The target is a CAP domain-containing protein from Joostella.

Target sequence: MKSYLYFLSLMLFLSVVSCGNDNIEDEMQQEELTIAVNEGLEQQVIQEVNKFRVSKGLNALAYSEDAYQYAEAQTHYMIRTGSLNHDSFDERASSLSKSTNAIKVAENVAKGYTTAKDVVEGWILSEGHYINLVGSYSHTAVSVAQNSEGVLYYTQIFIKDQIK

Starting nanobody, numbered sequentially along the chain: QVQLQESGGGLVQPGGSLRLSCAASGSISGFLELGWYRQPPGKQREWVATIIRNGGTVYADSVKGRFAISRDNAKNTVYLQMNDLKPEDTAVYYCNAYKSSDQSWGQGTQVTVSS

Predicted structure:
Amino acid sequence: MKSYLYFLSLMLFLSVVSCGNDNIEDEMQQEELTIAVNEGLEQQVIQEVNKFRVSKGLNALAYSEDAYQYAEAQTHYMIRTGSLNHDSFDERASSLSKSTNAIKVAENVAKGYTTAKDVVEGWILSEGHYINLVGSYSHTAVSVAQNSEGVLYYTQIFIKDQIK
Amino acid sequence: QVQLQESGGGLVQPGGSLRLSCAASGSISGFLELGWYRQPPGKQREWVATIIRNGGTVYADSVKGRFAISRDNAKNTVYLQMNDLKPEDTAVYYCNAYKSSDQSWGQGTQVTVSS
């Protein structure tokens, strides 16, 4: 982030003579494209997880807006700290249980993958992540965001509805 | 595409044991995971156990501590050792192999646990 901000700031100073509107429009377009790509990956990860689950005879997971808020917070936290972790998971799970009446909450994280297929295959190859992929859950959400170097971070939260 | 064939099912009394085998028509060492599933009478198919490529194993809560999945890459065979069998373990058991969004299923072998 700082290196790219330095380059952007230097470009803006060097382009004082040229049109600044083009730079502003380019930054807005890049941010919109980045947001759209991340949102596309969020949906694609859910689709790949559900493809895997349905192919195994398990239920598809429905989207949860409540879970998304916590997945997003965790993704941005991991970007700030520069590491994969489950810090404060018990607090997230408790808060989700209160707001959604979820009786079970789980979480998978990853970084560095560039496609939904690859991140889900990475989770398949890990015992701790695999159990969540095939677990008895009803809803899910995925948050994807990139750090200043373009490295993608992923958080998927799984919840089980009180009735099931 | 690999073809899978289960064997070792049968009739057993509660508390008994069975060992299921799943023979593959080709190499199993390249699959991401190999697993056992079961379909009880009148119910949906449910996951039982998985062995992932690095050898790690994962079990459904209902069978943990009683069942053990294993594999022999040289024989291209996956096993399910079932101990302390209960009437609720009665089902058709299916073998599954998964690789890069592709998968193969066996035809199933019947396990019946009855007094």
């Amino acid at each position: 982030m700082k290196s790219y901000l330095y380059f952007l700031s230097l470009m803006l100073f060097l382009s004082v003579v040229s049109c600044g509107n083009d730079n502003i429009e380019d930054e807005m377009q890049q941010e919109e494209l980045t947001i759209a790509v991340n949102e596309g990956l969020e949906q694609q990860v859910i689709q790949e997880v559900n493809k895997f689950r349905v192919s195994k005879g398990l239920n598809a997971l429905a989207y949860s807006e409540d879970a998304y808020q916590y997945a997003e917070a965790q993704t941005h936290y991991m970007i700030r700290t520069g590491s994969l972790n489950h810090d404060s998971f018990d607090e997230r799970a408790s808060s989700l249980s209160k707001s959604t009446n979820a009786i079970k909450v789980a979480e998978n994280v990853a970084k560095g993958y560039t496609t939904a297929k690859d991140v889900v295959e990475g989770w398949i190859l890990s015992e701790g992540h695999y159990i969540n992929l095939v677990g008895s859950y009803s809803h899910t959400a995925v948050s994807v965001a990139q750090n200043s170097e373009g490295v993608l971070y992923y958080t998927q939260i799984f919840i089980k509805d009180q009735i099931k | 595409q690999v073809q899978l064939q289960e064997s070792g099912g049968g009739l057993v009394q509660p508390g008994g044991s069975l060992r299921l085998s799943c023979a593959a028509s080709g190499s199993i060492s390249g699959f991401l995971e190999l697993g056992w599933y079961r379909q009880p009478p009148g119910k949906q198919r449910e996951w039982v156990a998985t062995i992932i490529r690095n050898g790690g194993t994962v079990y459904a809560d209902s069978v943990k501590g009683r069942f053990a999945i294993s594999r022999d890459n040289a024989k291209n065979t996956v096993y399910l050792q079932m101990n302390d069998l209960k009437p609720e373990d009665t089902a058709v058991y299916y073998c599954n192999a998964y690789k890069s969004s592709d998968q193969s299923w066996g035809q199933g072998t019947q396990v019946t646990v009855s007094s």

All structures and outcomes described here are computed, and none has been measured in an experiment.

The first mutation is R53Q, in CDR2, where the binder's Arg53 rests against target Leu125. The design is a better predicted binder than the start and becomes the current lead. Gln53 only grazes Leu125, so the contacts do not explain the gain, though a neutral amide may be easier than a charge to hold beside a hydrophobic residue.

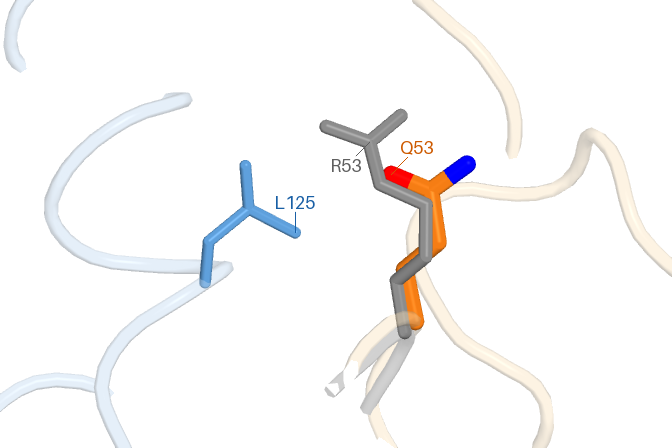
R53Q beside target Leu125, with the old side chain in gray, the new one in orange and the target in blue. Throughout, dashed lines are the polar contacts of just the one model drawn; the description keeps to bonds found in a majority of the models.

I52Y changes the neighboring CDR2 residue, an isoleucine lying against target Leu125 and Ser126. Predicted affinity decreases, and Ile52 stays. The tyrosine hydrogen-bonds to the backbone of target Ile124 and meets Leu125, Glu127 and Tyr130. However, the binder loses hydrogen bonds from the Thr57 backbone to target Glu127 and from Ser100 to target Glu121, which suggests that the ring fits only by shifting the binder.

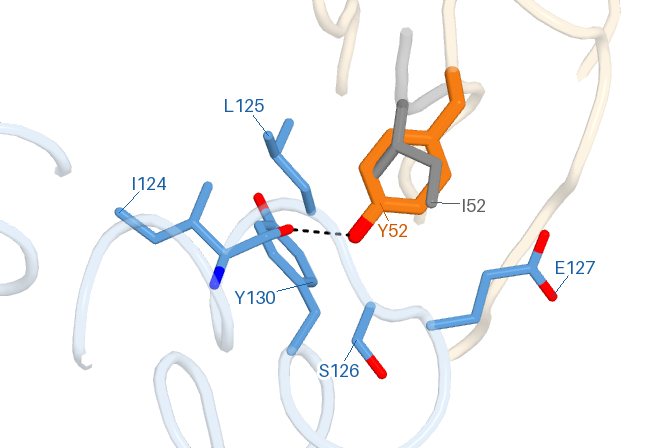
I52Y with target residues Ile124 through Glu127 and Tyr130.

In CDR3, Y98R replaces a tyrosine that packs against target Phe52, Lys56 and Ile124. This design ranks higher, and Arg98 is carried forward. The arginine keeps the Phe52 contact and adds a hydrogen bond to target Ser55, although it also brings a positive charge close to Lys56. A long, flexible side chain with a polar tip may suit this partly polar site better than a rigid ring.

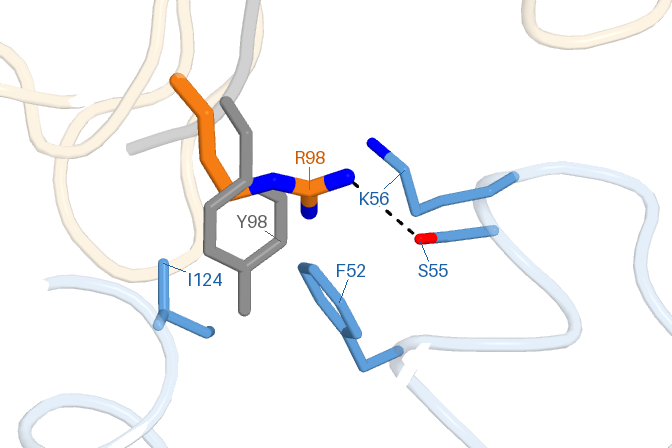
Y98R with target Phe52, Ser55, Lys56 and Ile124.

Next comes I52T/S100Q. In the current lead, Ile52 lies across target Leu125, Ser126, Glu127 and Tyr130, while Ser100 in CDR3 hydrogen-bonds to target Lys117 and Glu121. The pair is predicted to bind far worse and is dropped. Thr52 retains only Tyr130, and Gln100 hardly reaches Glu121. Both positions give up contacts, so this design alone cannot apportion the loss.

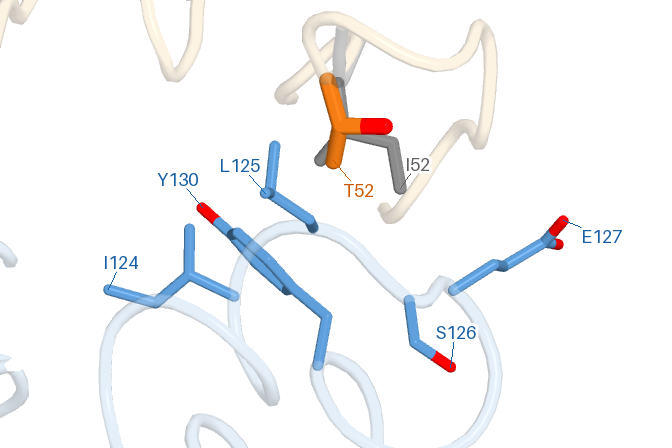
I52T with target residues Ile124 through Glu127 and Tyr130.

S100Q alone changes the serine bonded to target Lys117 and Glu121, leaving the binder's Ile52 in place. The design ranks lower than the current lead. Gln100 again makes neither hydrogen bond, perhaps because its longer side chain places the polar group poorly. The drop is smaller than with I52T/S100Q, which implies that the smaller, more polar Thr52 carried a cost of its own.

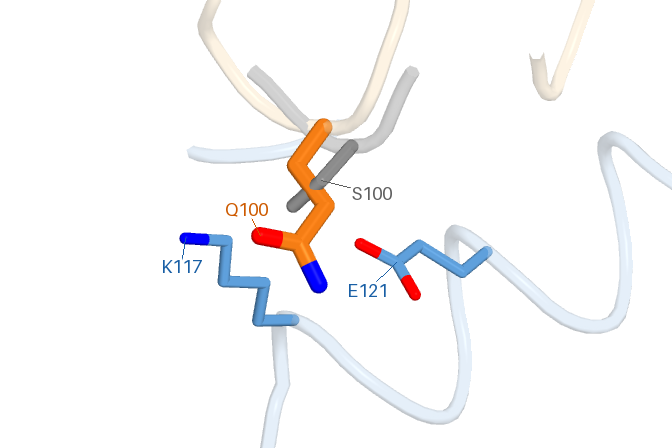
S100Q with target Lys117 and Glu121.

V58L lengthens a CDR2 valine that sits on target Tyr130 and Ile131. By the model, this design is less likely to bind, so the valine remains. Leu58 keeps those contacts and also touches target Glu127. The added contact evidently does not help, and the site may favor a more compact, less flexible side chain.

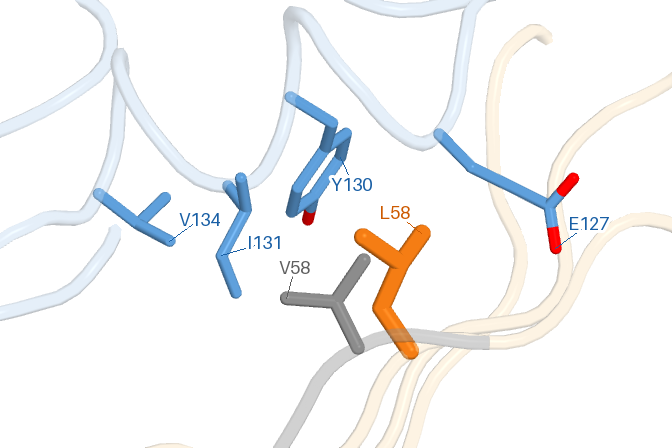
V58L with target Glu127, Tyr130, Ile131 and Val134.

The binder's Thr50, also in CDR2, both packs against target Tyr130 and hydrogen-bonds to it. With T50Y, predicted affinity decreases sharply and the design is set aside. The model finds no reliable binding arrangement, so there are no new contacts to read. A tyrosine probably needs more room than is available and cannot put its hydroxyl where the threonine's was.

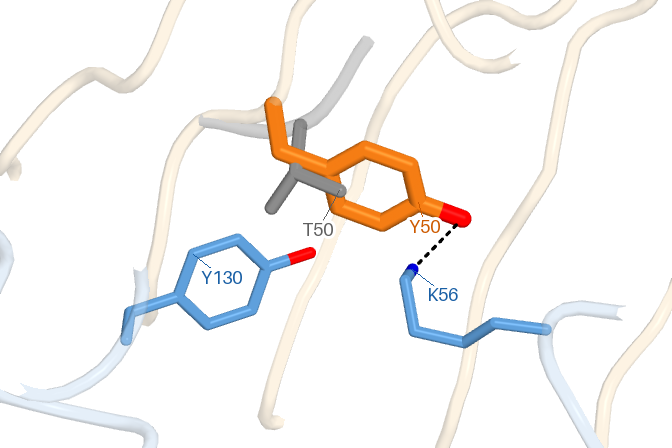
T50Y with target Lys56 and Tyr130.

V58R puts arginine in place of the binder valine that touches target Tyr130 and Ile131. It is a much poorer predicted binder than the current lead. The complex cannot be modelled with confidence, plausibly because a long, charged side chain is a poor match for this close, largely hydrophobic contact.

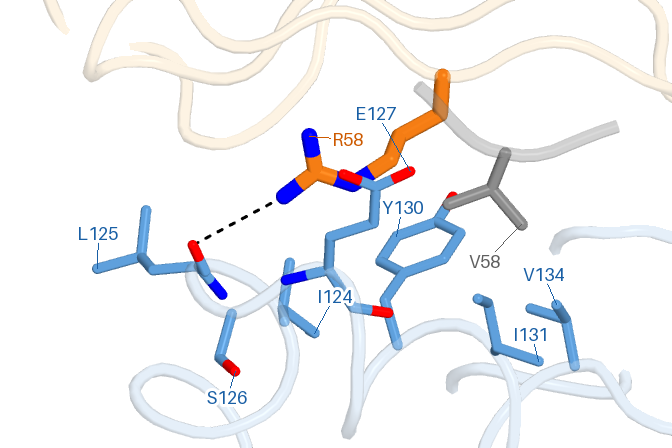
V58R with target residues Ile124 through Glu127, Tyr130, Ile131 and Val134.

V58M tries methionine at the same position, over target Tyr130 and Ile131. The design ranks far lower, and Val58 is retained. Met58 holds on to Tyr130 but loses Ile131, while the binder's Thr50 picks up a hydrogen bond to target Lys56. Hydrophobicity alone seems insufficient here, since leucine and methionine both fare worse than the shorter valine.

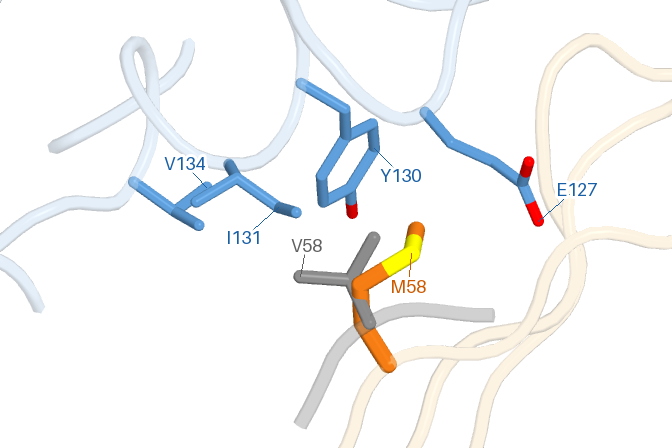
V58M with target Glu127, Tyr130, Ile131 and Val134.

I52V/S100T alters the binder isoleucine that spans target Leu125 to Glu127 and Tyr130, together with the serine bonded to target Lys117 and Glu121. This design is predicted to bind much worse and is not kept. Val52 touches only Leu125 and Tyr130, and Thr100 merely brushes Glu121. A new hydrogen bond from the binder's Asn54 to the backbone of target Leu125 does not compensate. Neither mutation is isolated, but even small changes in shape appear to cost contacts at these positions.

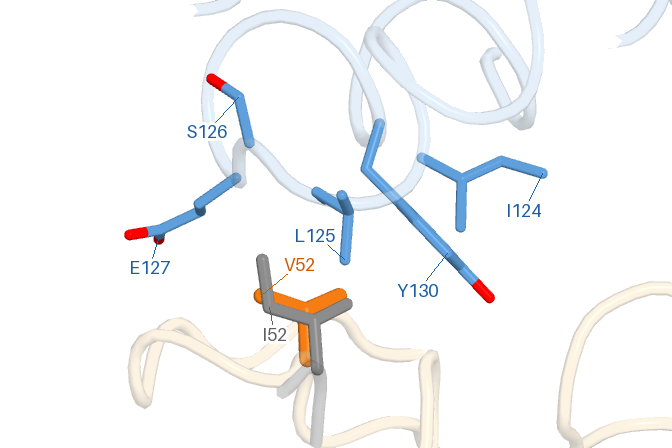
I52V with target residues Ile124 through Glu127 and Tyr130.

In CDR1, E33G removes a glutamate that forms a salt bridge with target Lys56 and both packs against and hydrogen-bonds to target Tyr130. The model rates the design far less likely to bind, and Glu33 stays. No dependable pose emerges. Glycine can supply none of these side-chain interactions, so the glutamate may be what ties the two parts of the site together.

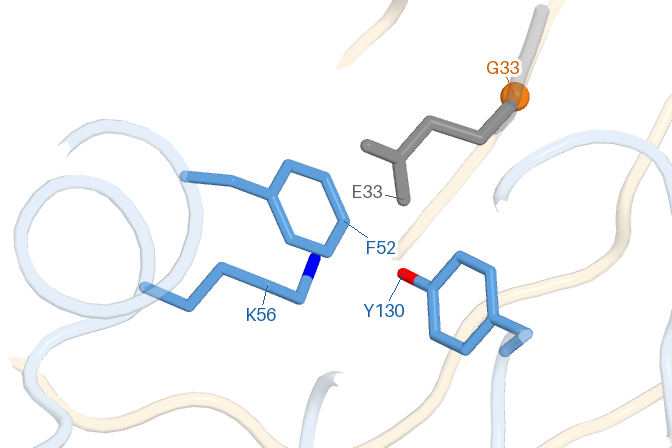
E33G laid onto the current lead's pose, with target Phe52, Lys56 and Tyr130.

R98Q replaces the binder arginine that touches target Phe52, hydrogen-bonds to Ser55 and sits near the like charge of Lys56. Predicted affinity decreases steeply, so Arg98 remains. Gln98 does hydrogen-bond to Lys56, but the Phe52 and Ser55 contacts disappear, as do the bonds from the binder's Ser100 to target Lys117 and Glu121. Relieving the charge repulsion seems to be worth less than the reach of the longer side chain.

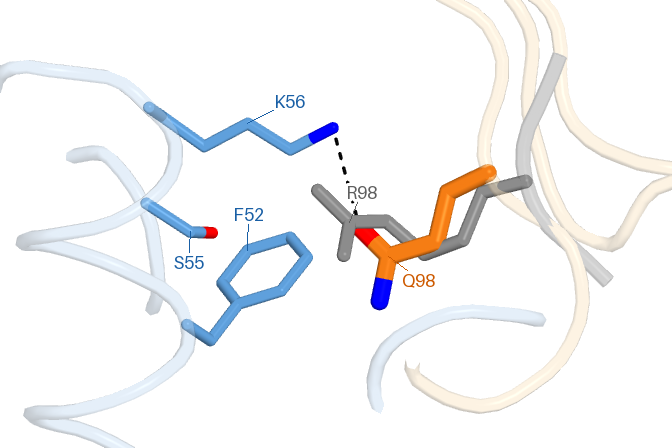
R98Q with target Phe52, Ser55 and Lys56.

T50W places tryptophan where the binder's threonine packs and hydrogen-bonds with target Tyr130. The result is a far poorer predicted binder, and the current lead is unchanged. As with T50Y, the model cannot settle on a complex. The two results suggest that this position has no space for an aromatic ring.

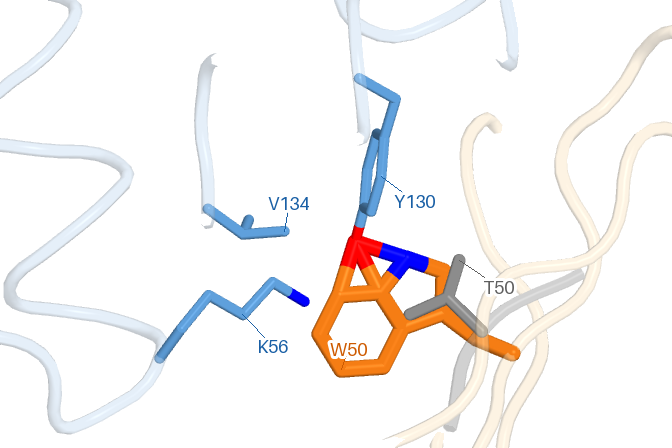
T50W with target Lys56, Tyr130 and Val134.

R98F puts phenylalanine in place of the binder arginine beside target Phe52, Ser55 and Lys56. The design ranks lower and is discarded. Phe98 packs against Phe52, Lys56 and Ile124, as the original tyrosine did, but lacks the bond to Ser55, and the binder's Tyr37 loses a hydrogen bond to Lys56. Rings appear to be better tolerated here than glutamine, while arginine offers both bulk and polar contact.

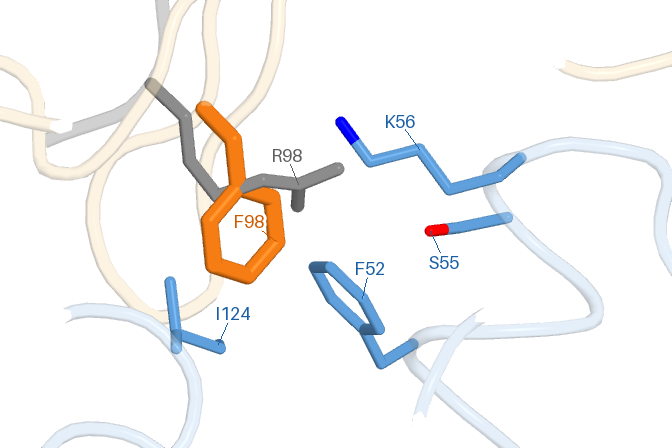
R98F with target Phe52, Ser55, Lys56 and Ile124.

E33Q exchanges the binder glutamate that engages target Lys56 and Tyr130 for its neutral counterpart. The design is predicted to bind far worse, and the glutamate is kept. The model again gives no trustworthy pose. Glutamine has nearly the same shape and can still form hydrogen bonds, so the result points to the negative charge, and its salt bridge with Lys56, as the key feature.

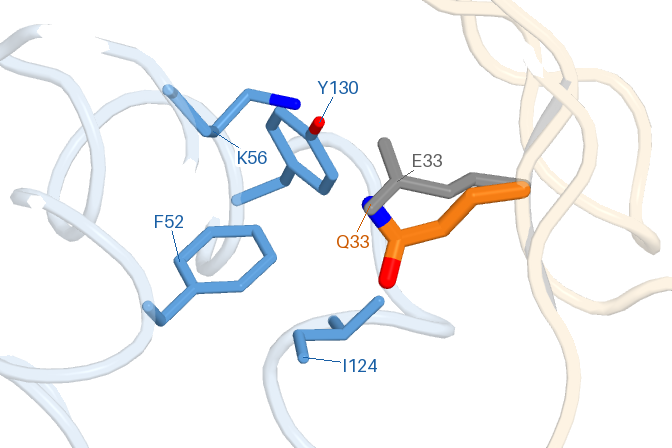
E33Q laid onto the current lead's pose, with target Phe52, Lys56, Ile124 and Tyr130.

L32A shortens a CDR1 leucine that rests on target Glu121 and Leu125. Predicted affinity increases, and this design becomes the current lead. Ala32 has little contact with either residue, but its neighbors rearrange. The binder's Arg98 leaves target Phe52 and Ser55 to form a salt bridge with Glu121, while binder Glu33 gains contact with target Ile124 and framework Trp47 with target Tyr130. Removing bulk may open a route for the arginine to an oppositely charged partner.

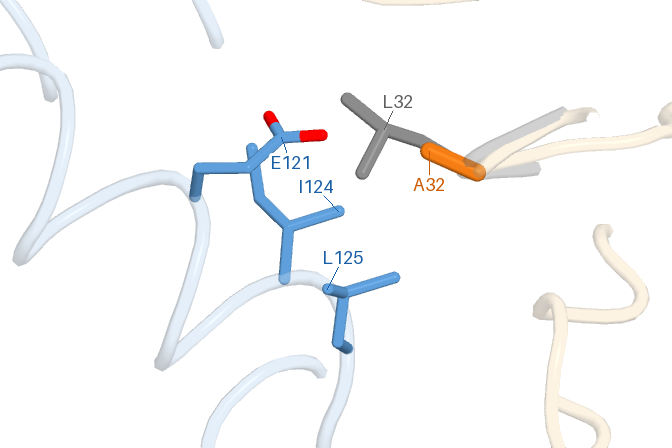
L32A with target Glu121, Ile124 and Leu125.

E33W replaces the binder glutamate, which now packs against target Phe52, Ile124 and Tyr130 while keeping its salt bridge to Lys56 and hydrogen bond to Tyr130. The design ranks far lower and is not carried forward. No convincing complex is predicted. Despite the hydrophobic surroundings, a large ring apparently cannot stand in for the acid, in line with the glycine and glutamine results.

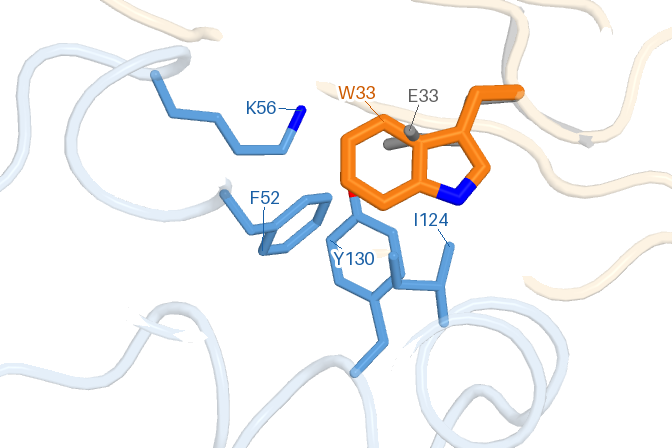
E33W laid onto the current lead's pose, with target Phe52, Lys56, Ile124 and Tyr130.

In V58P/Q103E, the binder's Val58 starts out touching only target Tyr130, and Gln103 in CDR3 has no consistent contact with the target. This design is more likely to bind, by the model, and both mutations are kept. Pro58 packs against target Glu127, Tyr130 and Ile131, while Glu103 hydrogen-bonds to target Ser55 and forms a salt bridge with Lys56. The binder's Asn54 also gains a bond to the backbone of target Leu125. A compact proline and another acid beside the lysine are both plausible contributors, but neither is tested alone.

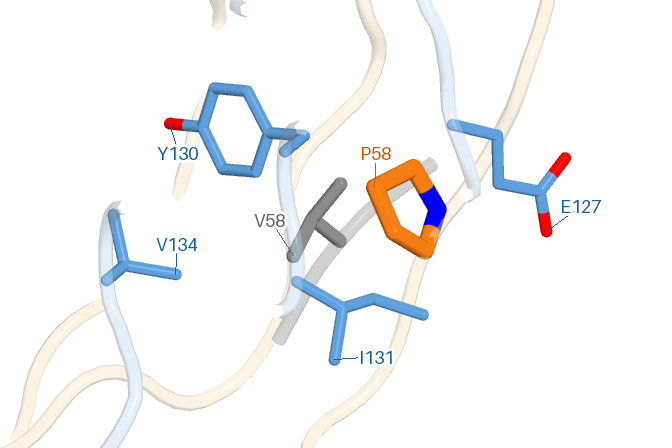
V58P with target Glu127, Tyr130, Ile131 and Val134.

This last design, L32A/R53Q/V58P/Y98R/Q103E, is the best overall. It is a far better predicted binder than the start, and its interface is modelled with confidence.

Final sequence: QVQLQESGGGLVQPGGSLRLSCAASGSISGFAELGWYRQPPGKQREWVATIIQNGGTPYADSVKGRFAISRDNAKNTVYLQMNDLKPEDTAVYYCNARKSSDESWGQGTQVTVSS

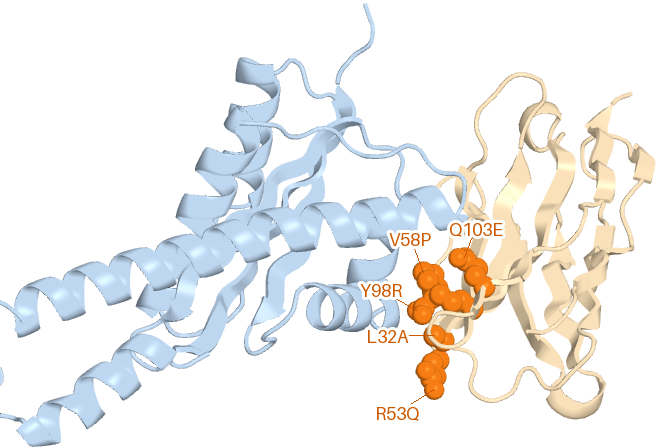
The final complex, with the target in pale blue, the binder in pale orange and the side chains that differ from the start as orange spheres.

The predictions favor a binder that holds both target Lys56 and the helical surface around target Tyr130. Glutamate at binder position 33 links them, and every replacement tried is predicted to bind far worse. The binder's Asn96 and Glu103 add polar contacts to Lys56, and framework Tyr37 and Trp105 pack against it.

Around Tyr130, the model prefers closely fitted binder side chains: a small hydroxyl-bearing threonine at 50, isoleucine at 52 and a compact residue at 58, either valine or, alongside Glu103, proline. Framework Trp47 covers target Tyr130, Ile131 and Val134. Toward target Glu121 and Leu125, the favored combination is a small residue at binder position 32, arginine at 98 to reach the glutamate, and glutamine rather than arginine at 53. Serine is preferred at 100, although it is not among the final design's contacts.

The predictions argue against removing the charge at 33, placing aromatic rings at 50, resizing 52, lengthening 58 or exchanging the arginine at 98 for glutamine or a ring. Against this target, fit and charge pairing appear to matter more than added bulk.